Designing a minibinder for a cupin beta sheet

A beta-sheet surface that mixes oily side chains with charged ones poses a double problem: a binder has to cover the hydrophobic part while finding partners for the polar groups it screens from water. The site here was such a surface, on a Cupin 2 conserved barrel domain-containing protein from Chloroflexota. All structures and binding effects below were predicted, and none were measured.

Target sequence: MPKIEYSTRLAYPPTDTRRIDPVESSPDNYKVLLENEHVRMLEMIVPAGGSDNKHSHPDETVYFITGGKTSIVDENGDTMEAELPGGATKWHPAWTHQVTNTGDTEIRAFIVDSKK

Starting 64-residue minibinder: SIKEALKAFIEVLLSGDLSEETYKAMEEVLARQFKAEGISFEDVSDLSPEEKKEYYKKLLKELE

Co-folded model of the target and the binder:
């Protein structure tokens, strides 16, 4: 029985010490739809021209309802730009980032965060 | 896993806590994901609320 660092929690690598809960850092953009022993499901909404705040996800799958143009800054300060059509599904390993909606339409998605 | 994600979507649909707009969006995502996995998904547009509940409970059971 592990009793030191082992816990049931979101699926982050054991060495990842930076975890910023999106619901806490960006409550206007993320809310929990469901949480069970396997996943946490969020709804994400970023208004046109708006931004969330820096936050972390474990291994995640994002199911876009509406797509759009984004600029994403990761924890290293590197910027990525992406344009996604509505209905896209994207998987990403655990990361910390900040998202800006650089388009003129609302971006809305469901996010499934993995648990261990 | 994809199975756990699908189960989570169905559990949320059964919860009764969603706005009509969000509920419809989630049904669309669920249908899309079943199609992508090659799993049969009934057209629910003709079903009453109670028939939908029974169908979603059946799907949840099939996923275990």
């Amino acid at each position: 029985m592990p009793k030191i660092e082992y816990s049931t929690r979101l699926a982050y690598p054991p060495t990842d010490t930076r975890r910023i809960d999106p619901v806490e850092s960006s409550p206007d953009n993320y809310k929990v739809l469901l949480e069970n022993e396997h996943v946490r499901m969020l709804e994400m909404i970023v208004p046109a021209g708006g931004s969330d705040n820096k936050h972390s996800h474990p291994d995640e799958t994002v199911y876009f309802i509406t797509g759009g143009k984004t600029s994403i800054v990761d924890e290293n300060g590197d910027t990525m730009e992406a344009e996604l059509p509505g209905g896209a599904t994207k998987w990403h390993p655990a990361w910390t980032h900040q998202v800006t909606n650089t388009g003129d339409t609302e971006i809305r998605a469901f996010i499934v965060d993995s648990k261990k | 896993s994809i199975k756990e994600a699908l189960k989570a979507f169905i559990e949320v649909l059964l919860s009764g806590d969603l706005s009509e707009e969000t509920y419809k969006a989630m049904e669309e995502v669920l249908a899309r994901q079943f199609k992508a996995e090659g799993i049969s998904f009934e057209d629910v547009s003709d079903l009453s609320p109670e028939e939908k509940k029974e169908y979603y409970k059946k799907l949840l059971k099939e996923l275990e």

The binder began with two helices against the sheet. On helix 1, Phe9 lay against the target's Met41, Tyr63, Phe110 and Val112. On helix 2, Ala25, Met26 and Val29 gathered around target Phe110, flanked by polar contacts from Glu21 and Arg32.

Mutant 1. For Glu4→Tyr/Ala5→Gly, predicted affinity rose relative to the starting design. On helix 1, Tyr4 rested against target His38 as glutamate had, perhaps offering it a better, ring-shaped partner. Gly5 loosened alanine's contact with target Val112, and binder Glu11 traded a hydrogen bond to target Asn36 for contact with Leu34. Neither replacement was tested alone, and both were carried forward.

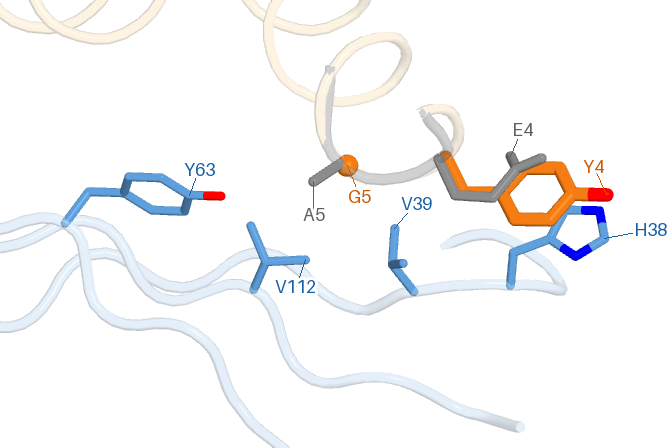
Glu4→Tyr/Ala5→Gly near target His38, Val39, Tyr63 and Val112, with old side chains gray, new ones orange and target residues blue. Here and below, any dashes link polar atoms that lie close in one sampled model; the text goes by what most predictions agree on, which may be fewer bonds.

Mutant 2. Glu11→Met/Glu21→Arg was built from the best design so far, and was modelled as much the weaker binder. Glu11 had touched target Leu34, and Glu21 had formed a salt bridge with target Arg108. The mutant could not be placed reliably on the target, so there were no new contacts to explain the loss.

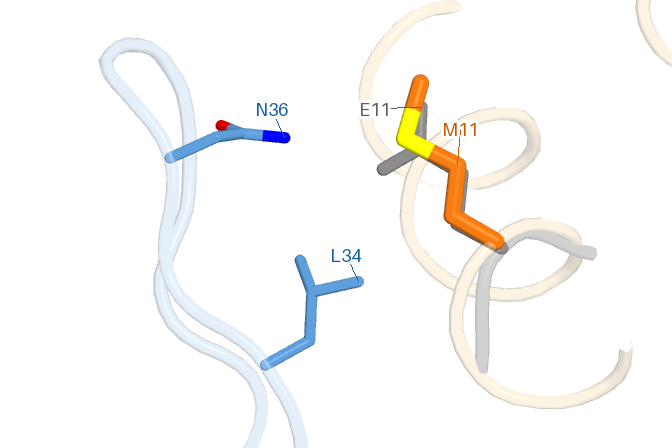
Glu11→Met laid onto the earlier design's pose, beside target Leu34 and Asn36.

Mutant 3. The binder with Ala25→Gly/Arg32→Glu was a far weaker predicted hit than the best design so far. Ala25 had nestled against target Ile65 and Phe110, while Arg32 hydrogen-bonded to the backbone of target Phe64 and Gly87. No dependable binding arrangement emerged. Glycine tends to loosen helices and glutamate cannot donate hydrogen bonds as arginine does, so either may have hurt.

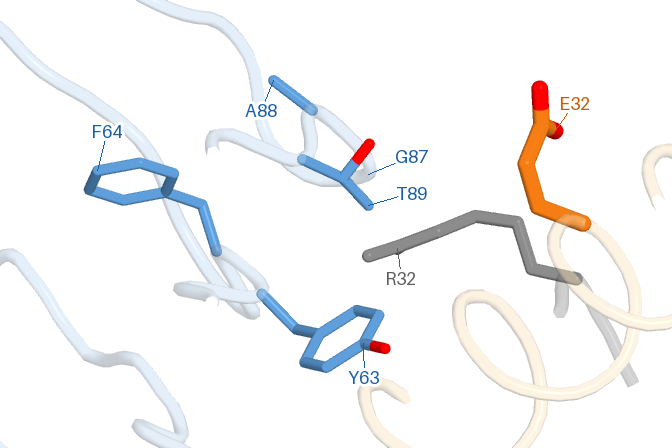
Arg32→Glu with target Phe64, Gly87, Ala88 and Thr89.

Mutant 4. Adding Ala8→Leu/Glu11→Ile was predicted to make binding much weaker. On helix 1, Ala8 had grazed target Leu34, Val39 and Met41, with Glu11 also against Leu34. Leucine may have been too bulky for alanine's space, though the mutant's position was too uncertain to tell.

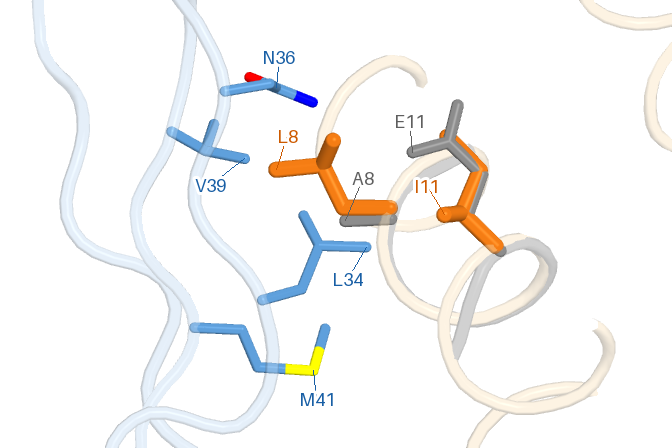
Ala8→Leu/Glu11→Ile overlaid on the earlier design's pose, with target Leu34, Asn36, Val39 and Met41.

Mutant 5. Tyr4→Phe/Glu11→Met strongly destabilized the modelled complex. The binder lost a hydroxyl from the residue beside target His38 and a charge beside target Leu34, and no longer settled convincingly on the site. Met11 was shared with mutant 2, which cast suspicion on it without isolating it.

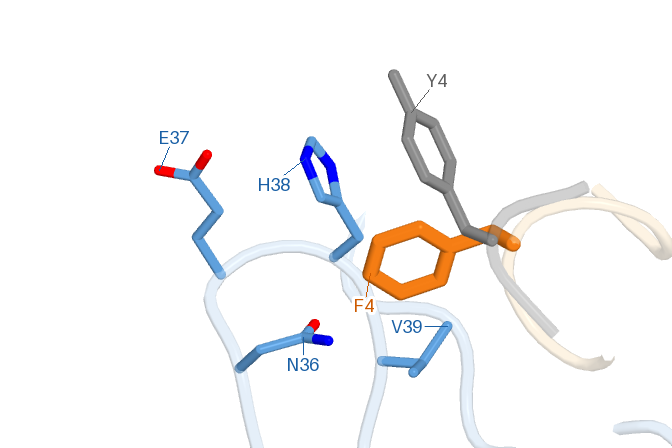
Tyr4→Phe superimposed on the earlier design's pose, near target Asn36, Glu37, His38 and Val39.

Mutant 6. Introducing Glu21→Arg/Ala25→Asp gave an improvement in predicted binding. On helix 2, Asp25 kept alanine's contacts with target Ile65 and Phe110 and took over the salt bridge to target Arg108. Arg21 paired with target Glu106, despite lying against the like-charged Arg108. Binder Thr22 switched its hydrogen bond from target Arg108 to Glu43, and Arg32 added bonds to target Ala88 and Thr89. The new charges plausibly worked together to complement the target's own, and both were kept.

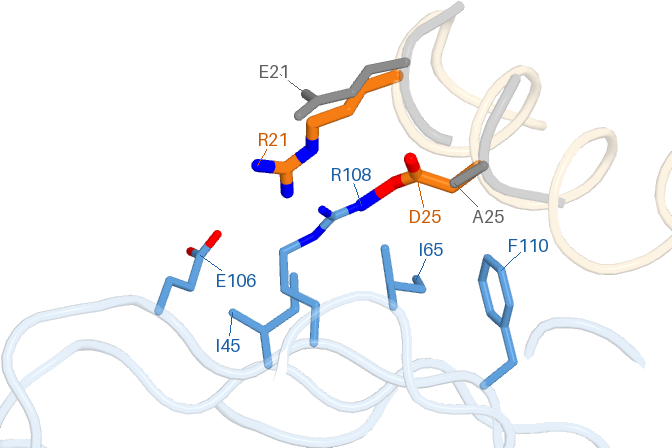
Glu21→Arg/Ala25→Asp with target Ile65, Glu106, Arg108 and Phe110.

Mutant 7. For Gly5→Leu/Thr22→Arg, computed affinity fell sharply relative to the best design so far, now mutant 6. Leu5 reached target Tyr63 and Val112. Arg22 turned threonine's hydrogen bond with target Glu43 into a salt bridge, but approached the positive Lys31 and left Phe110, as did binder Phe9. Repulsion and poorer coverage of that ring may have outweighed the gains.

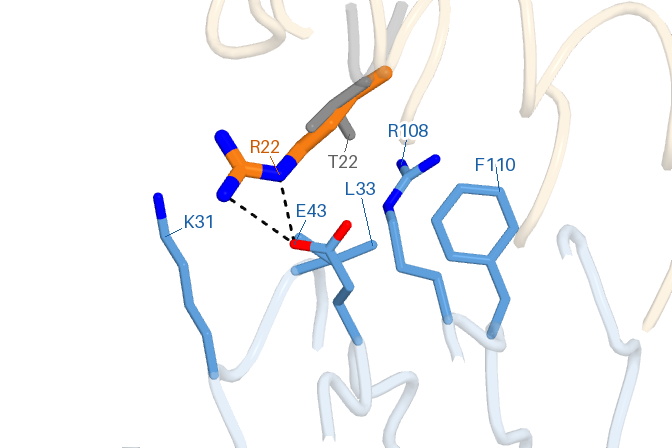
Thr22→Arg among target Lys31, Leu33, Glu43, Arg108 and Phe110.

Mutant 8. Tyr4→Ser/Arg32→Asn, built from the same design, was predicted to be much the weaker binder. Ser4 only brushed target His38. Asn32 made no lasting contact, where arginine had bonded to target Thr89 and the backbone of Phe64, Gly87 and Ala88. Asparagine can donate hydrogen bonds, but was probably too short to deliver them here.

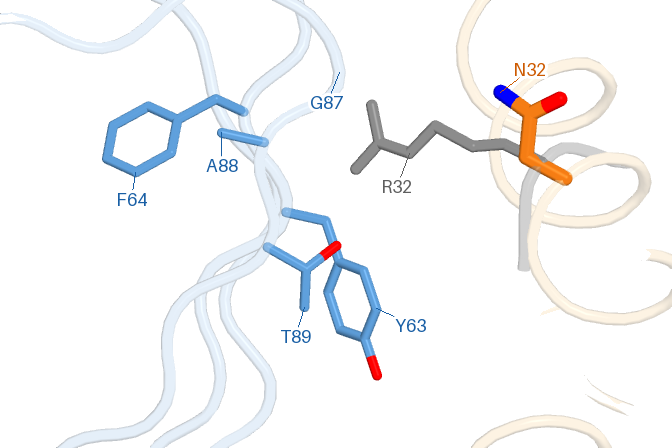
Arg32→Asn beside target Phe64, Gly87, Ala88 and Thr89.

Mutant 9. The binder with Met26→Gly/Arg32→Ile was modelled as a far weaker hit. Met26 had covered target Met41 and Phe110, whereas glycine scarcely reached Phe110. Ile32 skimmed target Gly87 and supplied none of arginine's hydrogen bonds. Helix 2 thus lost hydrophobic and polar contacts at once, and both losses may have counted.

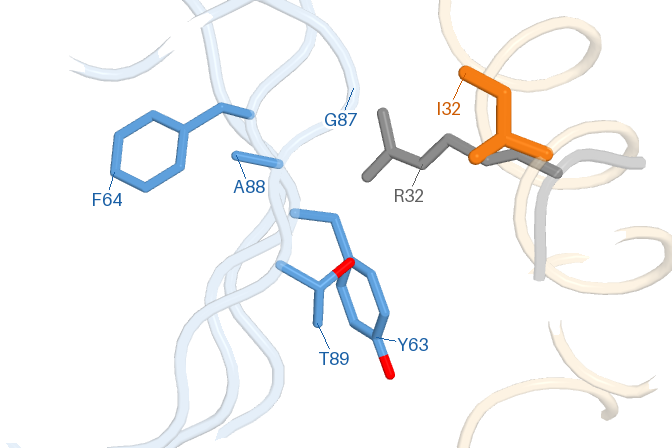
Arg32→Ile near target Phe64, Gly87, Ala88 and Thr89.

Mutant 10. Adding Phe9→Leu/Val12→Ala was predicted to make binding tighter. Leu9 held on to target Met41 and Tyr63 but gave up Phe110. Ala12 withdrew from valine's close contact with target Leu33 and Leu34, while binder Thr22 picked up Leu33. Smaller side chains on helix 1 may have let the binder seat more comfortably, though the contacts alone did not explain the gain. Both replacements were carried forward.

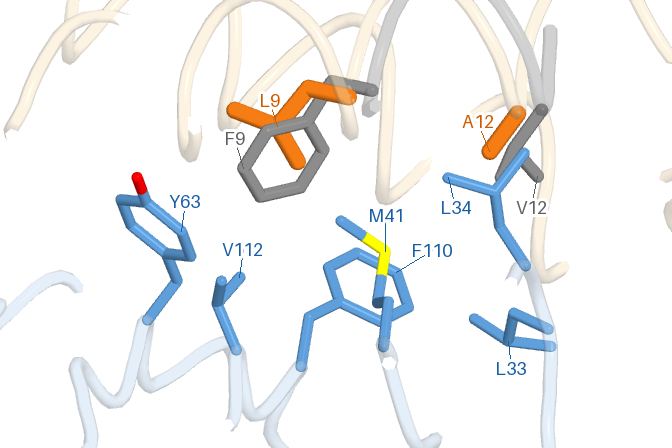
Phe9→Leu/Val12→Ala with target Leu33, Leu34, Met41, Tyr63 and Phe110.

Mutant 11. For Gly5→Gln/Asp25→Glu, predicted affinity fell relative to the best design so far, now mutant 10. Gln5 added hydrogen bonds to target Thr61 and Tyr63. Glu25 preserved the salt bridge to target Arg108, but sat near the like-charged Glu43. Binder Leu9, Glu11 and Thr22 lost contact with target Tyr63, Leu34 and Leu33 respectively, suggesting that the longer side chains disturbed the wider fit.

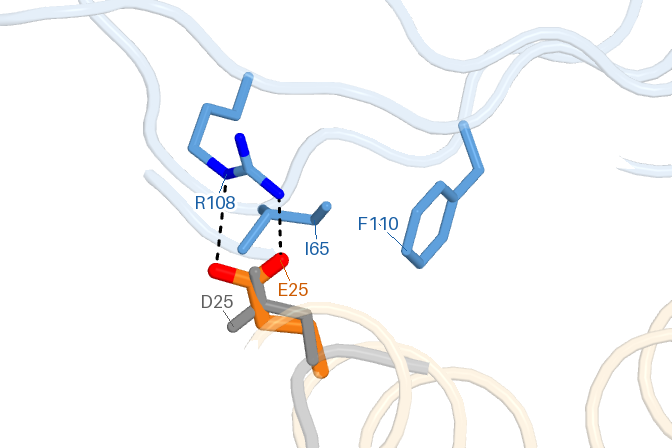
Asp25→Glu beside target Ile65, Arg108 and Phe110.

Mutant 12. Ala8→Tyr/Arg32→Phe, made from the best design so far, was computed to be the weaker binder. Tyr8 leaned on target Val39, while binder Tyr4 came away from His38. Phe32 still covered target Gly87, but without arginine's hydrogen bonds. New hydrophobic contacts elsewhere, including binder Leu9 with target Phe110, apparently did not make up the difference.

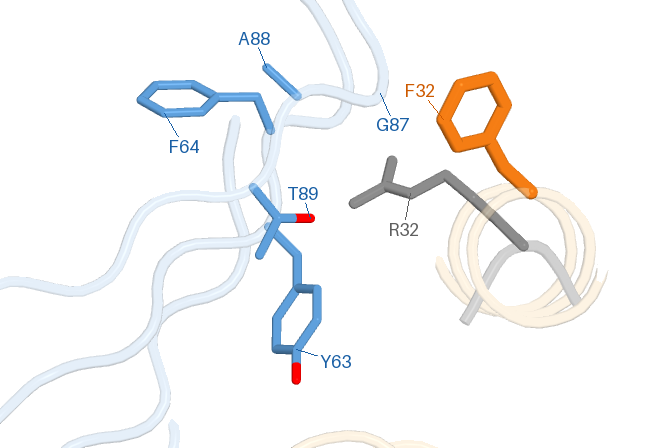
Arg32→Phe with target Phe64, Gly87, Ala88 and Thr89.

Mutant 13. The binder with Glu11→Gln/Met26→Leu was a comparable predicted hit to the best design so far. Gln11 touched target Leu34 and hydrogen-bonded to Asn36, just as Glu11 did in mutant 10, and Leu26 stood in for methionine against target Phe110. This suggested that position 11 did not need a negative charge. Neither replacement was kept.

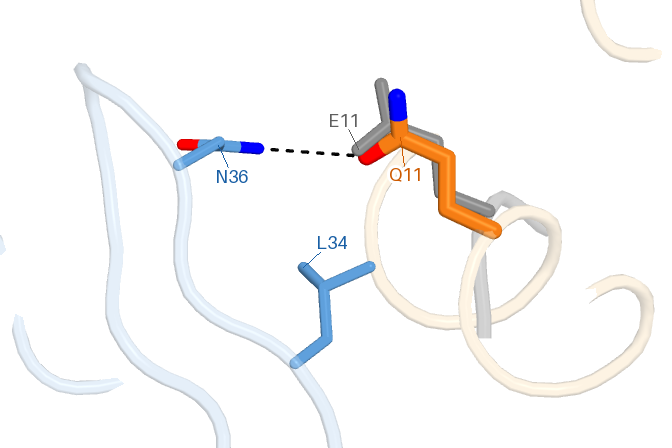
Glu11→Gln beside target Leu34 and Asn36.

Mutant 14. Adding Tyr4→Thr/Leu18→Tyr was predicted to make binding weaker. In a binder loop, Tyr18 turned a glancing contact with target Leu33 into a close one and hydrogen-bonded to its backbone. Thr4, however, lost target His38, and binder Glu11 and Thr22 slipped off Leu34 and Leu33. Those losses may have cost more than the loop gained.

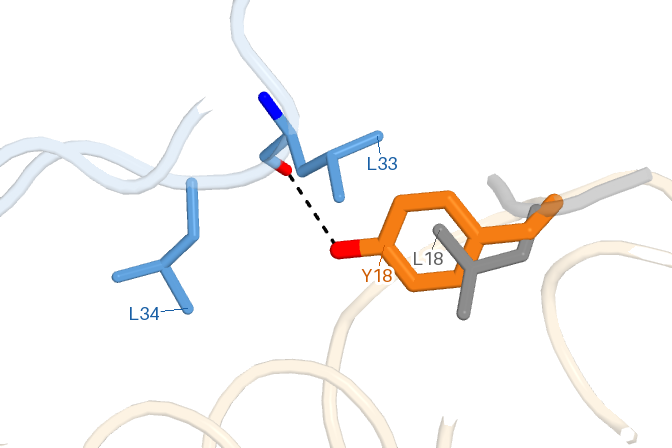
Leu18→Tyr next to target Leu33 and Leu34.

Mutant 15. Glu11→Lys/Val29→Ala greatly destabilized the predicted complex. Lysine reversed the charge beside target Leu34 and Asn36, and alanine trimmed a helix 2 side chain that had met target Tyr63 and Phe110. Either could have been costly, but no trustworthy placement was found to show how.

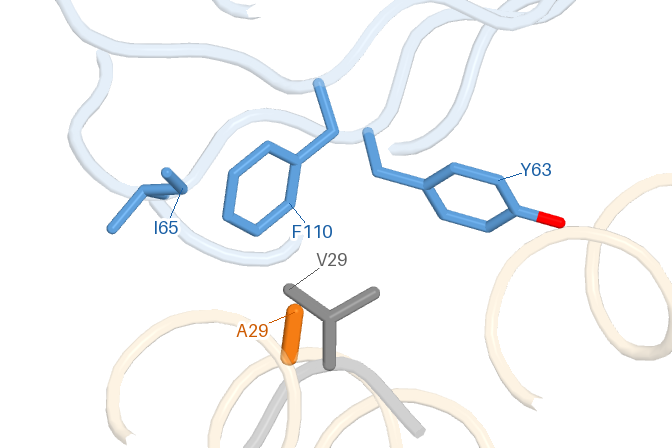
Val29→Ala with target Tyr63, Ile65 and Phe110.

Mutant 16. Introducing Thr22→Arg/Gln33→Met brought a steep decline in computed binding. As in mutant 7, Arg22 paired with target Glu43 but approached Lys31 and abandoned Phe110. Further along helix 2, Met33 retained contact with target Tyr63 but lost glutamine's hydrogen bond to Thr89. The repeated pattern suggested that arginine suited position 22 poorly, although it was never tried alone.

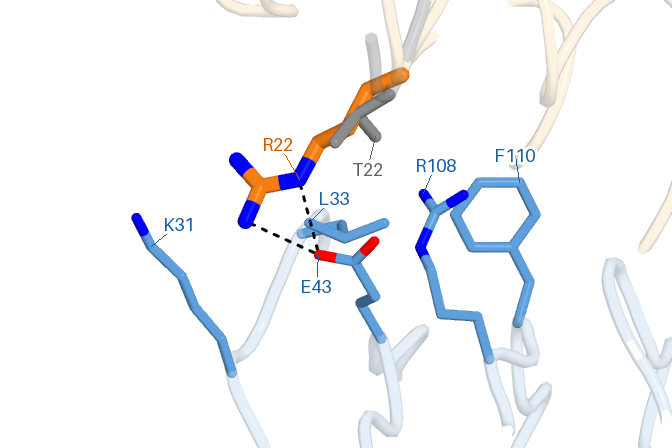
Thr22→Arg near target Lys31, Leu33, Glu43 and Phe110.

Mutant 17. For Leu6→Phe/Leu9→Trp, modelled affinity fell a long way. On helix 1, Phe6 lost leucine's faint contact with target Tyr63. Trp9 spread beyond target Met41 and Tyr63 to Phe110 and Val112, while binder Arg32 lost its bond to the target's Ala88 backbone. The contacts hardly explained so large a drop, though the added bulk may have strained the fit.

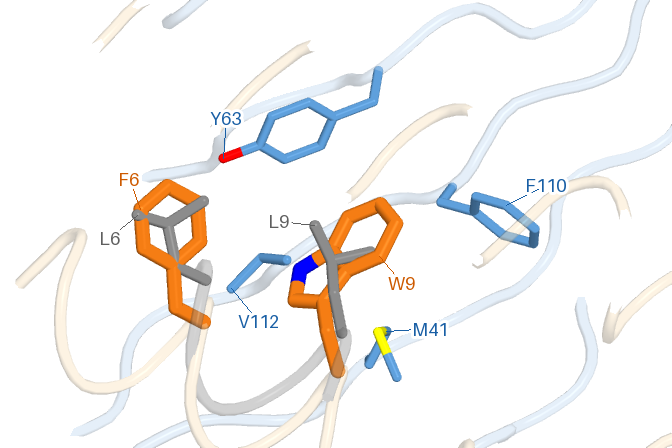
Leu6→Phe/Leu9→Trp with target Met41, Tyr63, Phe110 and Val112.

Mutant 18. Leu18→Phe/Met26→Val was built from the best design so far, and was predicted to be much the weaker binder. Phe18 grazed target Leu33 as leucine had, and Val26 still met target Phe110, so the contacts offered no explanation. Valine's branching near the backbone is less favorable in a helix, which might have contributed.

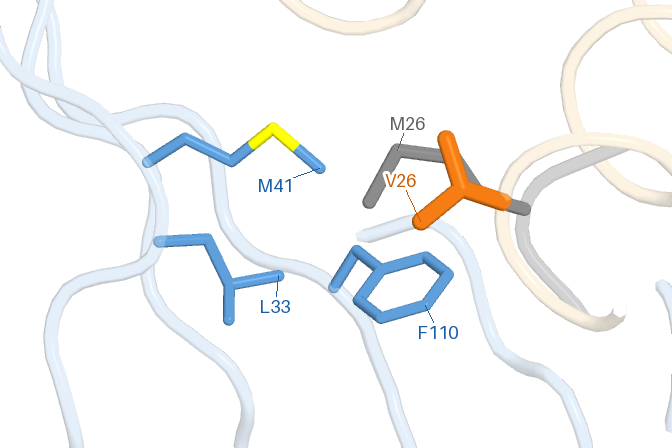
Met26→Val beside target Leu33, Met41 and Phe110.

The best design overall was mutant 10, which carried Glu4→Tyr/Ala5→Gly/Phe9→Leu/Val12→Ala/Glu21→Arg/Ala25→Asp. It was predicted to bind far better than the starting design, and its interface was modelled with confidence.

Final sequence: SIKYGLKALIEALLSGDLSERTYKDMEEVLARQFKAEGISFEDVSDLSPEEKKEYYKKLLKELE

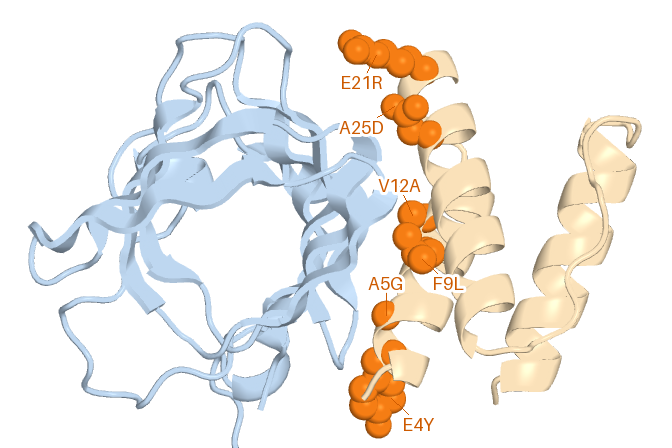
The whole final complex, with the target pale blue, the binder pale orange and side chains that differ from the start as orange spheres.

Against this target, the predictions favored moderately sized hydrophobic side chains at the center: binder Leu9 against target Met41 and Tyr63, methionine or leucine at 26 against Phe110, and Val29 across Tyr63 and Phe110. Along helix 1, they favored Tyr4 beside target His38, small residues at 5, 8 and 12, and glutamate or glutamine at 11 to meet target Leu34 and Asn36.

On helix 2, they favored well-placed polar groups. Binder Arg21 and Asp25 paired with target Glu106 and Arg108, compact Thr22 bonded to target Glu43, and Gln33 bonded to target Thr89. Binder Arg32 supplied a long hydrogen-bond donor for the target backbone at Phe64, Gly87 and Ala88, and every mutant lacking it fared worse.

Because replacements came in pairs, these individual preferences remained inferences. Within that limit, the predictions argued against removing Arg32, putting arginine at 22, placing a hydrophobic or positive side chain at 11, or adding bulk at 5, 8 and 9, even where doing so created new contacts.